# Designing a nanobody against a Prevotellaceae metallohydrolase

The target is a D-Ala-D-Ala carboxypeptidase family metallohydrolase from Prevotellaceae, possibly a single domain of it.

Target sequence: MLIAGYRSPQLNRKVGGAANSNHLTGCAVDIRTSGYEQAIVYAAILINYAKESQQEFDELLIERNRYGAVWVHFAVRPKDNRHRVNFINA

Starting nanobody: QVQLQESGGGLVQAGGSLRLSCAASGNISSSDAMGWYRQAPGKEREFVAGIVNDITIYADSVKGRFTISRDNAKNTVYLQMNSLKPEDTAVYYCAAYIIRSGRTYWGQGTQVTVSS

Computed backbone of the complex, before any changes:
Amino acid sequence: MLIAGYRSPQLNRKVGGAANSNHLTGCAVDIRTSGYEQAIVYAAILINYAKESQQEFDELLIERNRYGAVWVHFAVRPKDNRHRVNFINA
Amino acid sequence: QVQLQESGGGLVQAGGSLRLSCAASGNISSSDAMGWYRQAPGKEREFVAGIVNDITIYADSVKGRFTISRDNAKNTVYLQMNSLKPEDTAVYYCAAYIIRSGRTYWGQGTQVTVSS
């Protein structure tokens, strides 16, 4: 389930997002999960899709907040995609 | 059907190293996700490290200290744990998500105890 896309600069600052966040350009989505197991499943699906379709991506992040919610952040750029894969406590 | 067997757990002093192994029976490909989770007494199970194809993912608490690797010929995934801390004490579980079946399989766990 999609839980976030574009963020305005004002909302981005309010939630502590980085100034150059891919959410500011509308090139990122946050996908809700039931926990780490589902997050790894989504990551596997996305990585395999990108490999099979030869699609570039910028970020694939598994994020967790202080309340235990876990989601997958997936972002693409028109160019200079970094293929960053990481786990982040947000 | 996939069965997973962890080994390599034990008692180690803080600052020490251990290498965990997870041997899989059945067909696992590089497209399948393999990973390690851990659960300390009274705490929720938490993600430690994962590998899909050649892409690795680490929890922040272990990054730089733990290394996940996969030997596809041996159908085995490893977790090299260096610079161990008492906080790393837990039962470590191997898991595999088999993309073709859509199913996740779990091992029985191996105890890691890090004494100060």

The site combines a helical face of the target, running from Tyr36 to Glu52, with strand residues including Ile62, Val85 and Phe87. The nanobody initially meets it with all three CDR loops and part of its framework. Numbering is sequential along each chain, rather than by an antibody scheme.

Every structure and binding effect here is computed, not measured. Each variant makes substitutions in the parent, the best nanobody so far.

## 1. N53G

N53G is predicted to leave binding about the same. Asn53 in CDR2 hydrogen-bonds to the target's Asn48 and Lys51, whereas glycine only grazes its Ile47. The nanobody shifts, losing the hydrogen bonds from its Ser31 but bringing its Val52 and Ile57 against target Ile40, which may compensate. The parent stays.

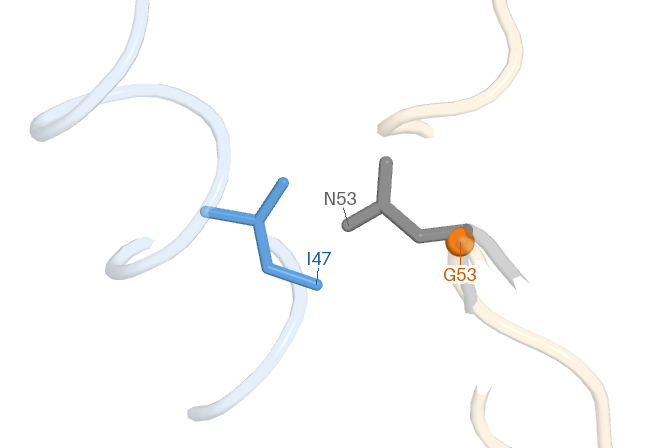
N53G near target Ile47, with the old binder laid onto the new pose; old side chains are gray, new ones orange and target residues blue. Here and below, any dashes link polar atoms that lie close in one sampled model; the discussion ignores those that don't recur across predictions.

## 2. Y97E and T104S

With Y97E and T104S, predicted affinity falls sharply, and no reliable pose emerges. In CDR3, Tyr97 rests on the target's Val41 and Ala44, while Thr104 hardly reaches that valine. A charge on this nonpolar patch is the likelier problem, though the substitutions are not tested separately.

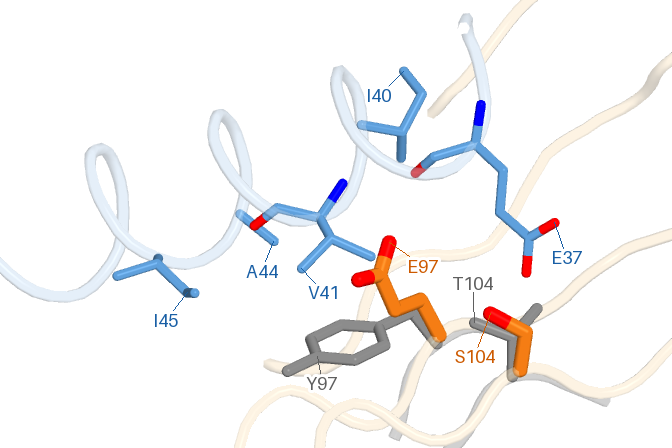
Y97E and T104S laid onto the parent's pose, near target Ile40, Val41, Ala44 and Ile45.

## 3. T56N

T56N is predicted to be harmless but brings no gain. Thr56 in CDR2 only brushes target Val85, and asparagine makes no lasting contact, so little seems to be at stake. The parent keeps threonine.

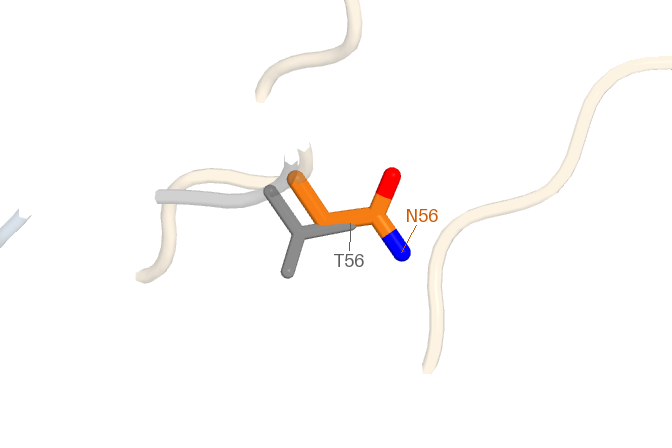
T56N, with no target residue close enough to be drawn.

## 4. I57E

I57E is expected to hurt badly. Ile57 in CDR2 lies against the target's Ile62 and Val85, and with glutamate the complex cannot be placed confidently. Burying a carboxylate among hydrocarbon side chains probably costs its hydration without supplying a partner.

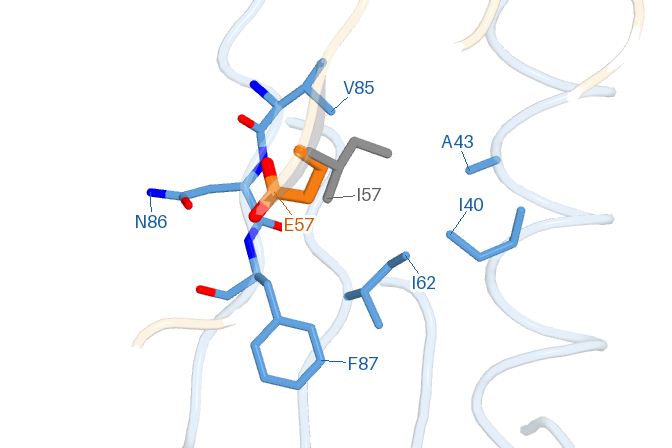
I57E laid onto the parent's pose, near target Ile40, Ile62, Val85 and Phe87.

## 5. S31H and I55V

Together, S31H and I55V barely move predicted affinity. In CDR1, His31 keeps the backbone hydrogen bond to target Asn48, trades serine's other bond to it for packing, and hydrogen-bonds to target Glu52. In CDR2, Val55 retains isoleucine's contacts with target Ile47 and Val85. Even with a new salt bridge from binder Asp54 to target Lys51, the pair does not displace the parent.

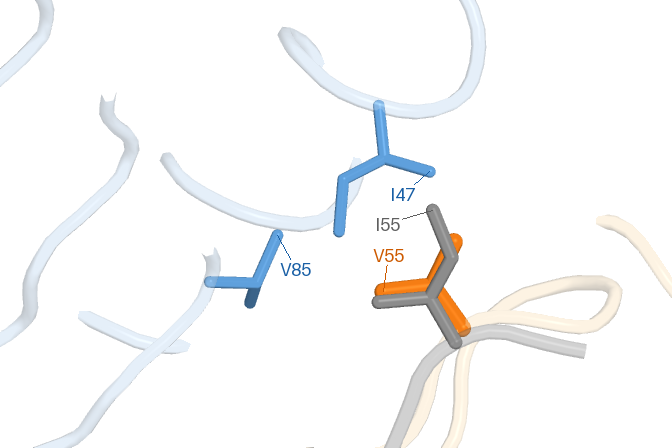
I55V beside target Ile47 and Val85.

## 6. V52F and T104K

V52F with T104K is predicted to diminish binding greatly, leaving the pose uncertain. Val52 in CDR2 fits against the target's Ala44 and Ile47, where a phenyl ring may be too bulky. The lysine replaces a marginal contact with target Val41, but could share the blame.

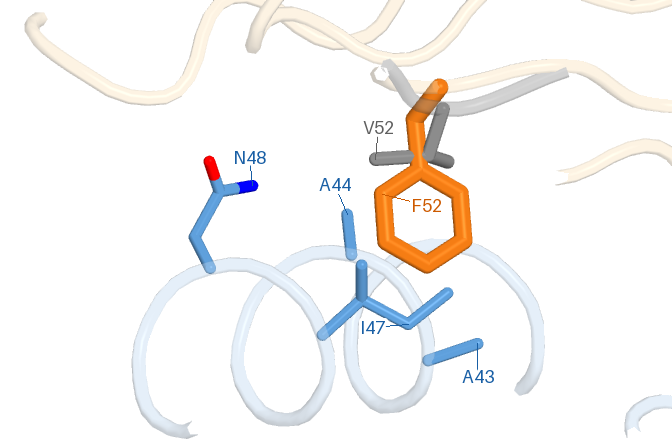
V52F laid onto the parent's pose, near target Ala43, Ala44, Ile47 and Asn48.

## 7. V52L

V52L alone is predicted to be harmful, and it too yields no dependable pose. Leucine is hydrophobic like valine, but longer and differently branched. The space against target Ala44 and Ile47 therefore seems to select for size and shape.

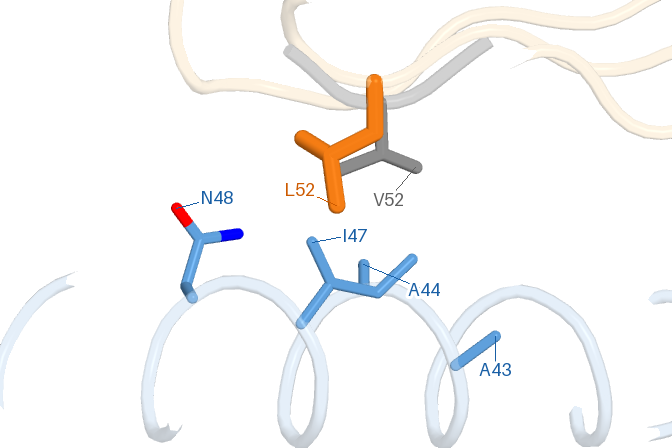
V52L laid onto the parent's pose, near target Ala43, Ala44, Ile47 and Asn48.

## 8. N53G and I99R

Predicted affinity falls steeply with N53G and I99R, and the docking becomes unreliable. Because N53G alone is about neutral, suspicion falls on the arginine. Ile99 in CDR3 packs against the target's Ile45 and Asn48, a spot that may not accommodate a long, charged side chain.

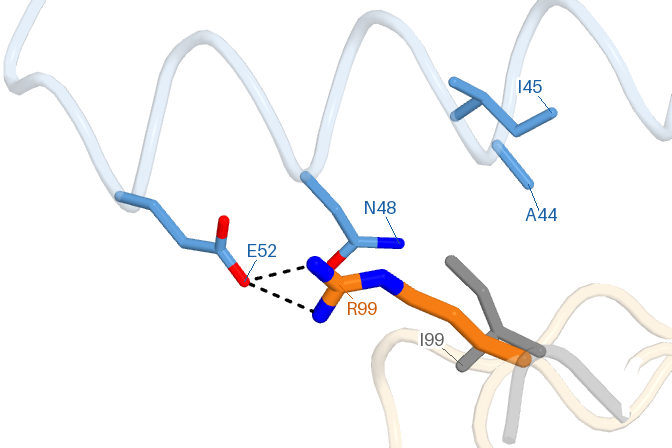
I99R near target Ala44, Ile45, Asn48 and Glu52.

## 9. N53E and I99V

N53E with I99V is predicted to boost binding. Glu53 replaces asparagine's hydrogen bonds with a salt bridge to target Lys51 and packing against target Ile47. The smaller Val99 keeps the target's Ile45 and Asn48 and adds its Ala44.

The pose shifts as well: binder Ser31 settles against target Ile47 and Lys51, while binder Val52 and Ile55 leave that isoleucine. Charge pairing and a closer fit could both contribute, so neither substitution gets sole credit. This variant becomes the parent.

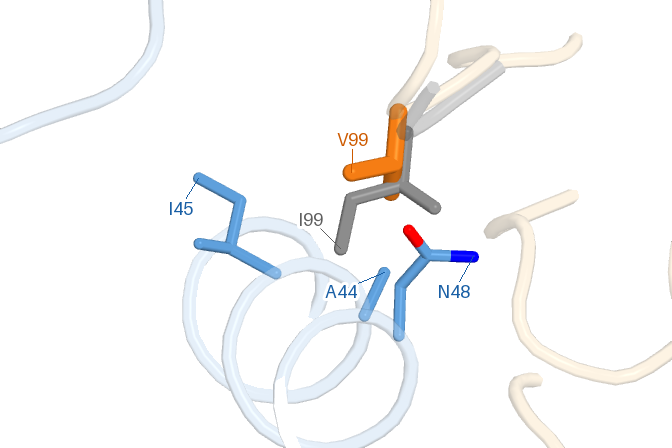
I99V beside target Ala44, Ile45 and Asn48, with the old binder laid onto the new pose.

## 10. S29G

S29G makes little difference to predicted binding. Ser29 in CDR1 lightly touches target Lys51, and glycine gives up that apparently minor contact. Serine stays.

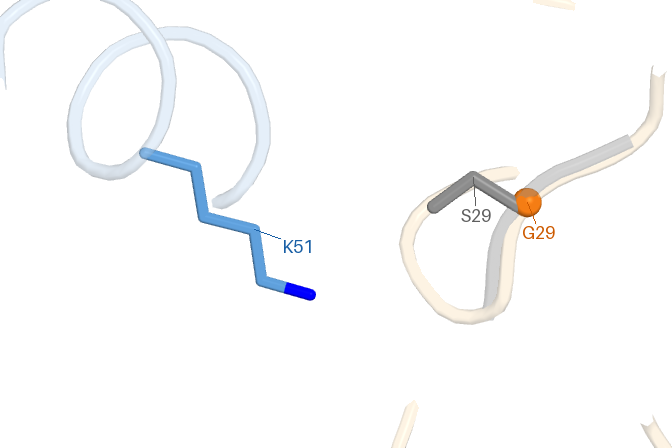
S29G near target Lys51.

## 11. V52Y and V99N

V52Y plus V99N is expected to hurt severely, with no convincing pose. Tyrosine may crowd the target's Ile40 and Ala44, where Val52 now sits. Asparagine puts a polar amide where Val99 meets target Ala44, Ile45 and Asn48. Either could explain the loss.

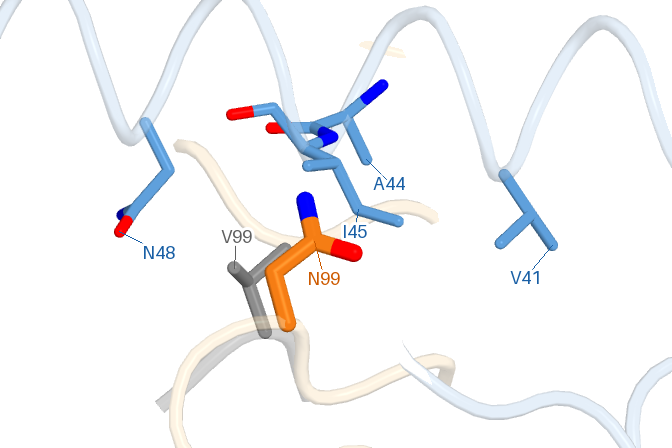
V99N laid onto the parent's pose, near target Val41, Ala44, Ile45 and Asn48.

## 12. G50N and T104E

G50N and T104E together are predicted to be very harmful, and the binding geometry is left unresolved. Gly50 in CDR2 just reaches target Ile40, so there may be little room for a side chain. Thr104 has no persistent contact in this parent, leaving the glutamate's role unclear.

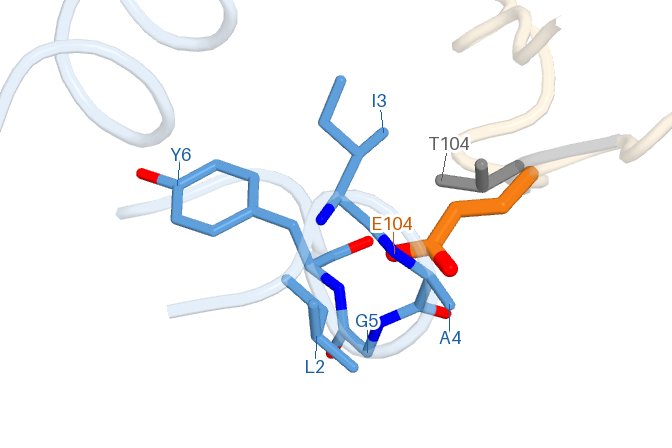
T104E laid onto the parent's pose, near target Leu2 through Tyr6.

## 13. I57L

Predicted affinity rises with I57L. Both isomers pack against the target's Tyr36, Ile40, Ile62 and Phe87, so the contacts alone do not explain the gain. Leucine's branching may simply suit this hydrophobic pocket better. It is carried into the new parent.

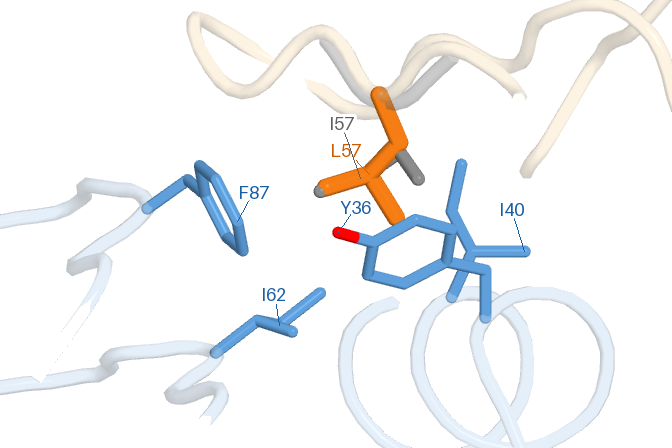
I57L among target Tyr36, Ile40, Ile62 and Phe87.

## 14. E53A and L57W

E53A with L57W is predicted to diminish binding substantially. Ala53 loses glutamate's salt bridge to target Lys51 and its packing on target Ile47. Trp57 reaches the target's Ala43 and Val85 but leaves its Tyr36. The nanobody shifts, and its Ser31 and Ala33 lose packing too. The large indole may force that movement, although the lost charge could also matter.

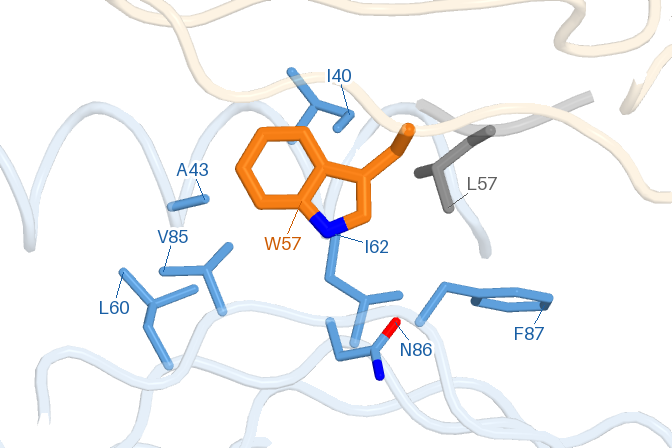
L57W among target Ile40, Ala43, Ile62, Val85 and Phe87.

## 15. D32V and V99K

D32V and V99K send predicted affinity far down, without a trustworthy pose. Asp32 in CDR1 only skims the target's Ala44 and Asn48, whereas Val99 packs against both and against target Ile45. Lysine echoes the earlier arginine, suggesting a poor place for a long cation, but D32V may contribute.

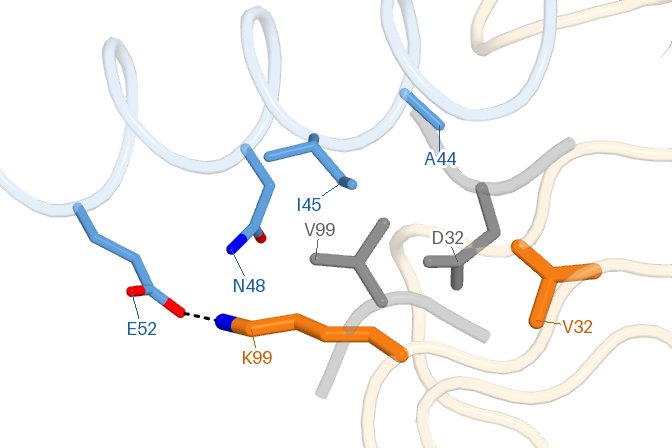
V99K and D32V near target Ala44, Ile45, Asn48 and Glu52.

## 16. D32E and D54E

D32E with D54E is predicted to be helpful. Each keeps the negative charge and lengthens the side chain by one carbon. Glu32 still skims the target's Ala44 and Asn48, and Glu54 in CDR2 now brushes target Val85, where aspartate had no stable contact. These faint contacts do not account for the gain. Both substitutions enter the parent.

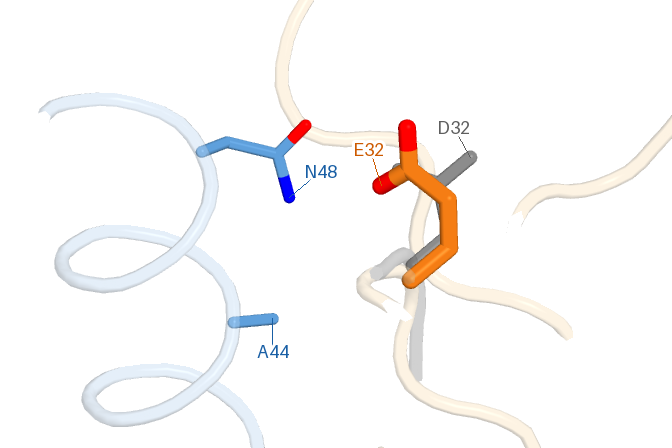
D32E near target Ala44 and Asn48.

## 17. Y97L

Y97L is expected to hurt. Tyr97 now spans the target's Val41 and Ile45, while leucine reaches only the valine. Hydrophobicity alone seems insufficient here, with the ring's reach probably mattering too. Tyrosine is retained.

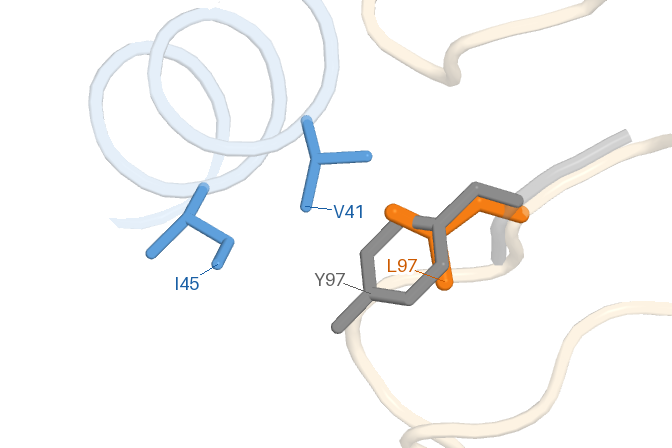
Y97L beside target Val41 and Ile45.

## 18. I55V

I55V on its own leaves predicted binding essentially unchanged. Valine holds on to the target's Val85 and Asn86 but loses isoleucine's contact with its Ile62, apparently at little cost. The parent stands.

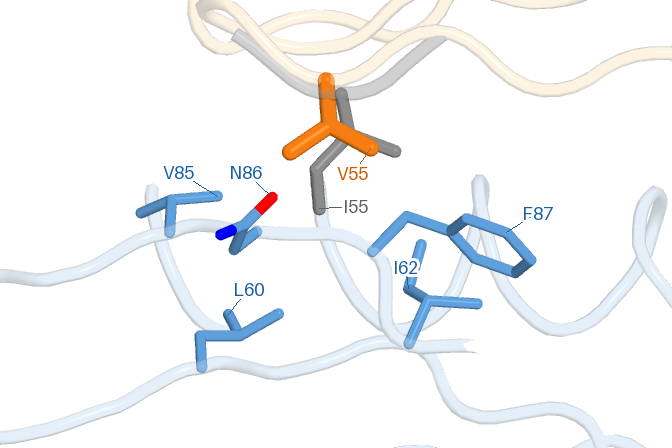
I55V near target Ile62, Val85, Asn86 and Phe87.

## What this target wants

The best design is variant 16, carrying D32E, N53E, D54E, I57L and I99V. It has a confidently modelled interface and is predicted to bind far better than the starting nanobody.

Final nanobody: QVQLQESGGGLVQAGGSLRLSCAASGNISSSEAMGWYRQAPGKEREFVAGIVEEITLYADSVKGRFTISRDNAKNTVYLQMNSLKPEDTAVYYCAAYIVRSGRTYWGQGTQVTVSS

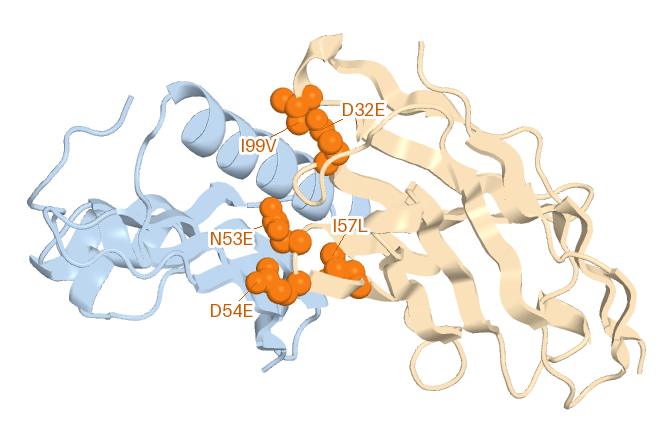
The final complex, with the target pale blue, the binder pale orange and side chains that differ from the start as orange spheres.

The predictions favor a closely fitted hydrophobic center. On the nanobody, that means leucine at 57 for the target's Tyr36, Ile40, Ile62 and Phe87, compact valines at 52 and 99 on either side of target Ala44, and tyrosine at 97 across target Val41 and Ile45. Binder position 55 accepts isoleucine or valine, and framework Phe47 adds packing on target Tyr36.

Polar contacts surround this center. In the final model, binder Ser31 hydrogen-bonds to target Asn48, Ser29 to target Lys51 and Tyr37 to target Glu37. Binder Asp60 and Arg100 form salt bridges with the target's Arg64 and Glu52, respectively. Glutamates at binder positions 32, 53 and 54 are favored, though only as parts of paired substitutions. Glu53 ends up packing on target Ile47 without its earlier salt bridge, so that bridge may not be essential.

The predictions argue against enlarging binder position 52, putting a charge at 57 or replacing the ring at 97 with leucine. Less certainly, because these changes come in pairs, they disfavor tryptophan at 57, glutamate at 97, asparagine at 50 and polar or charged residues at 99. Extra bulk or extra contacts bring no assured gain, and the models favor side chains that match the space available.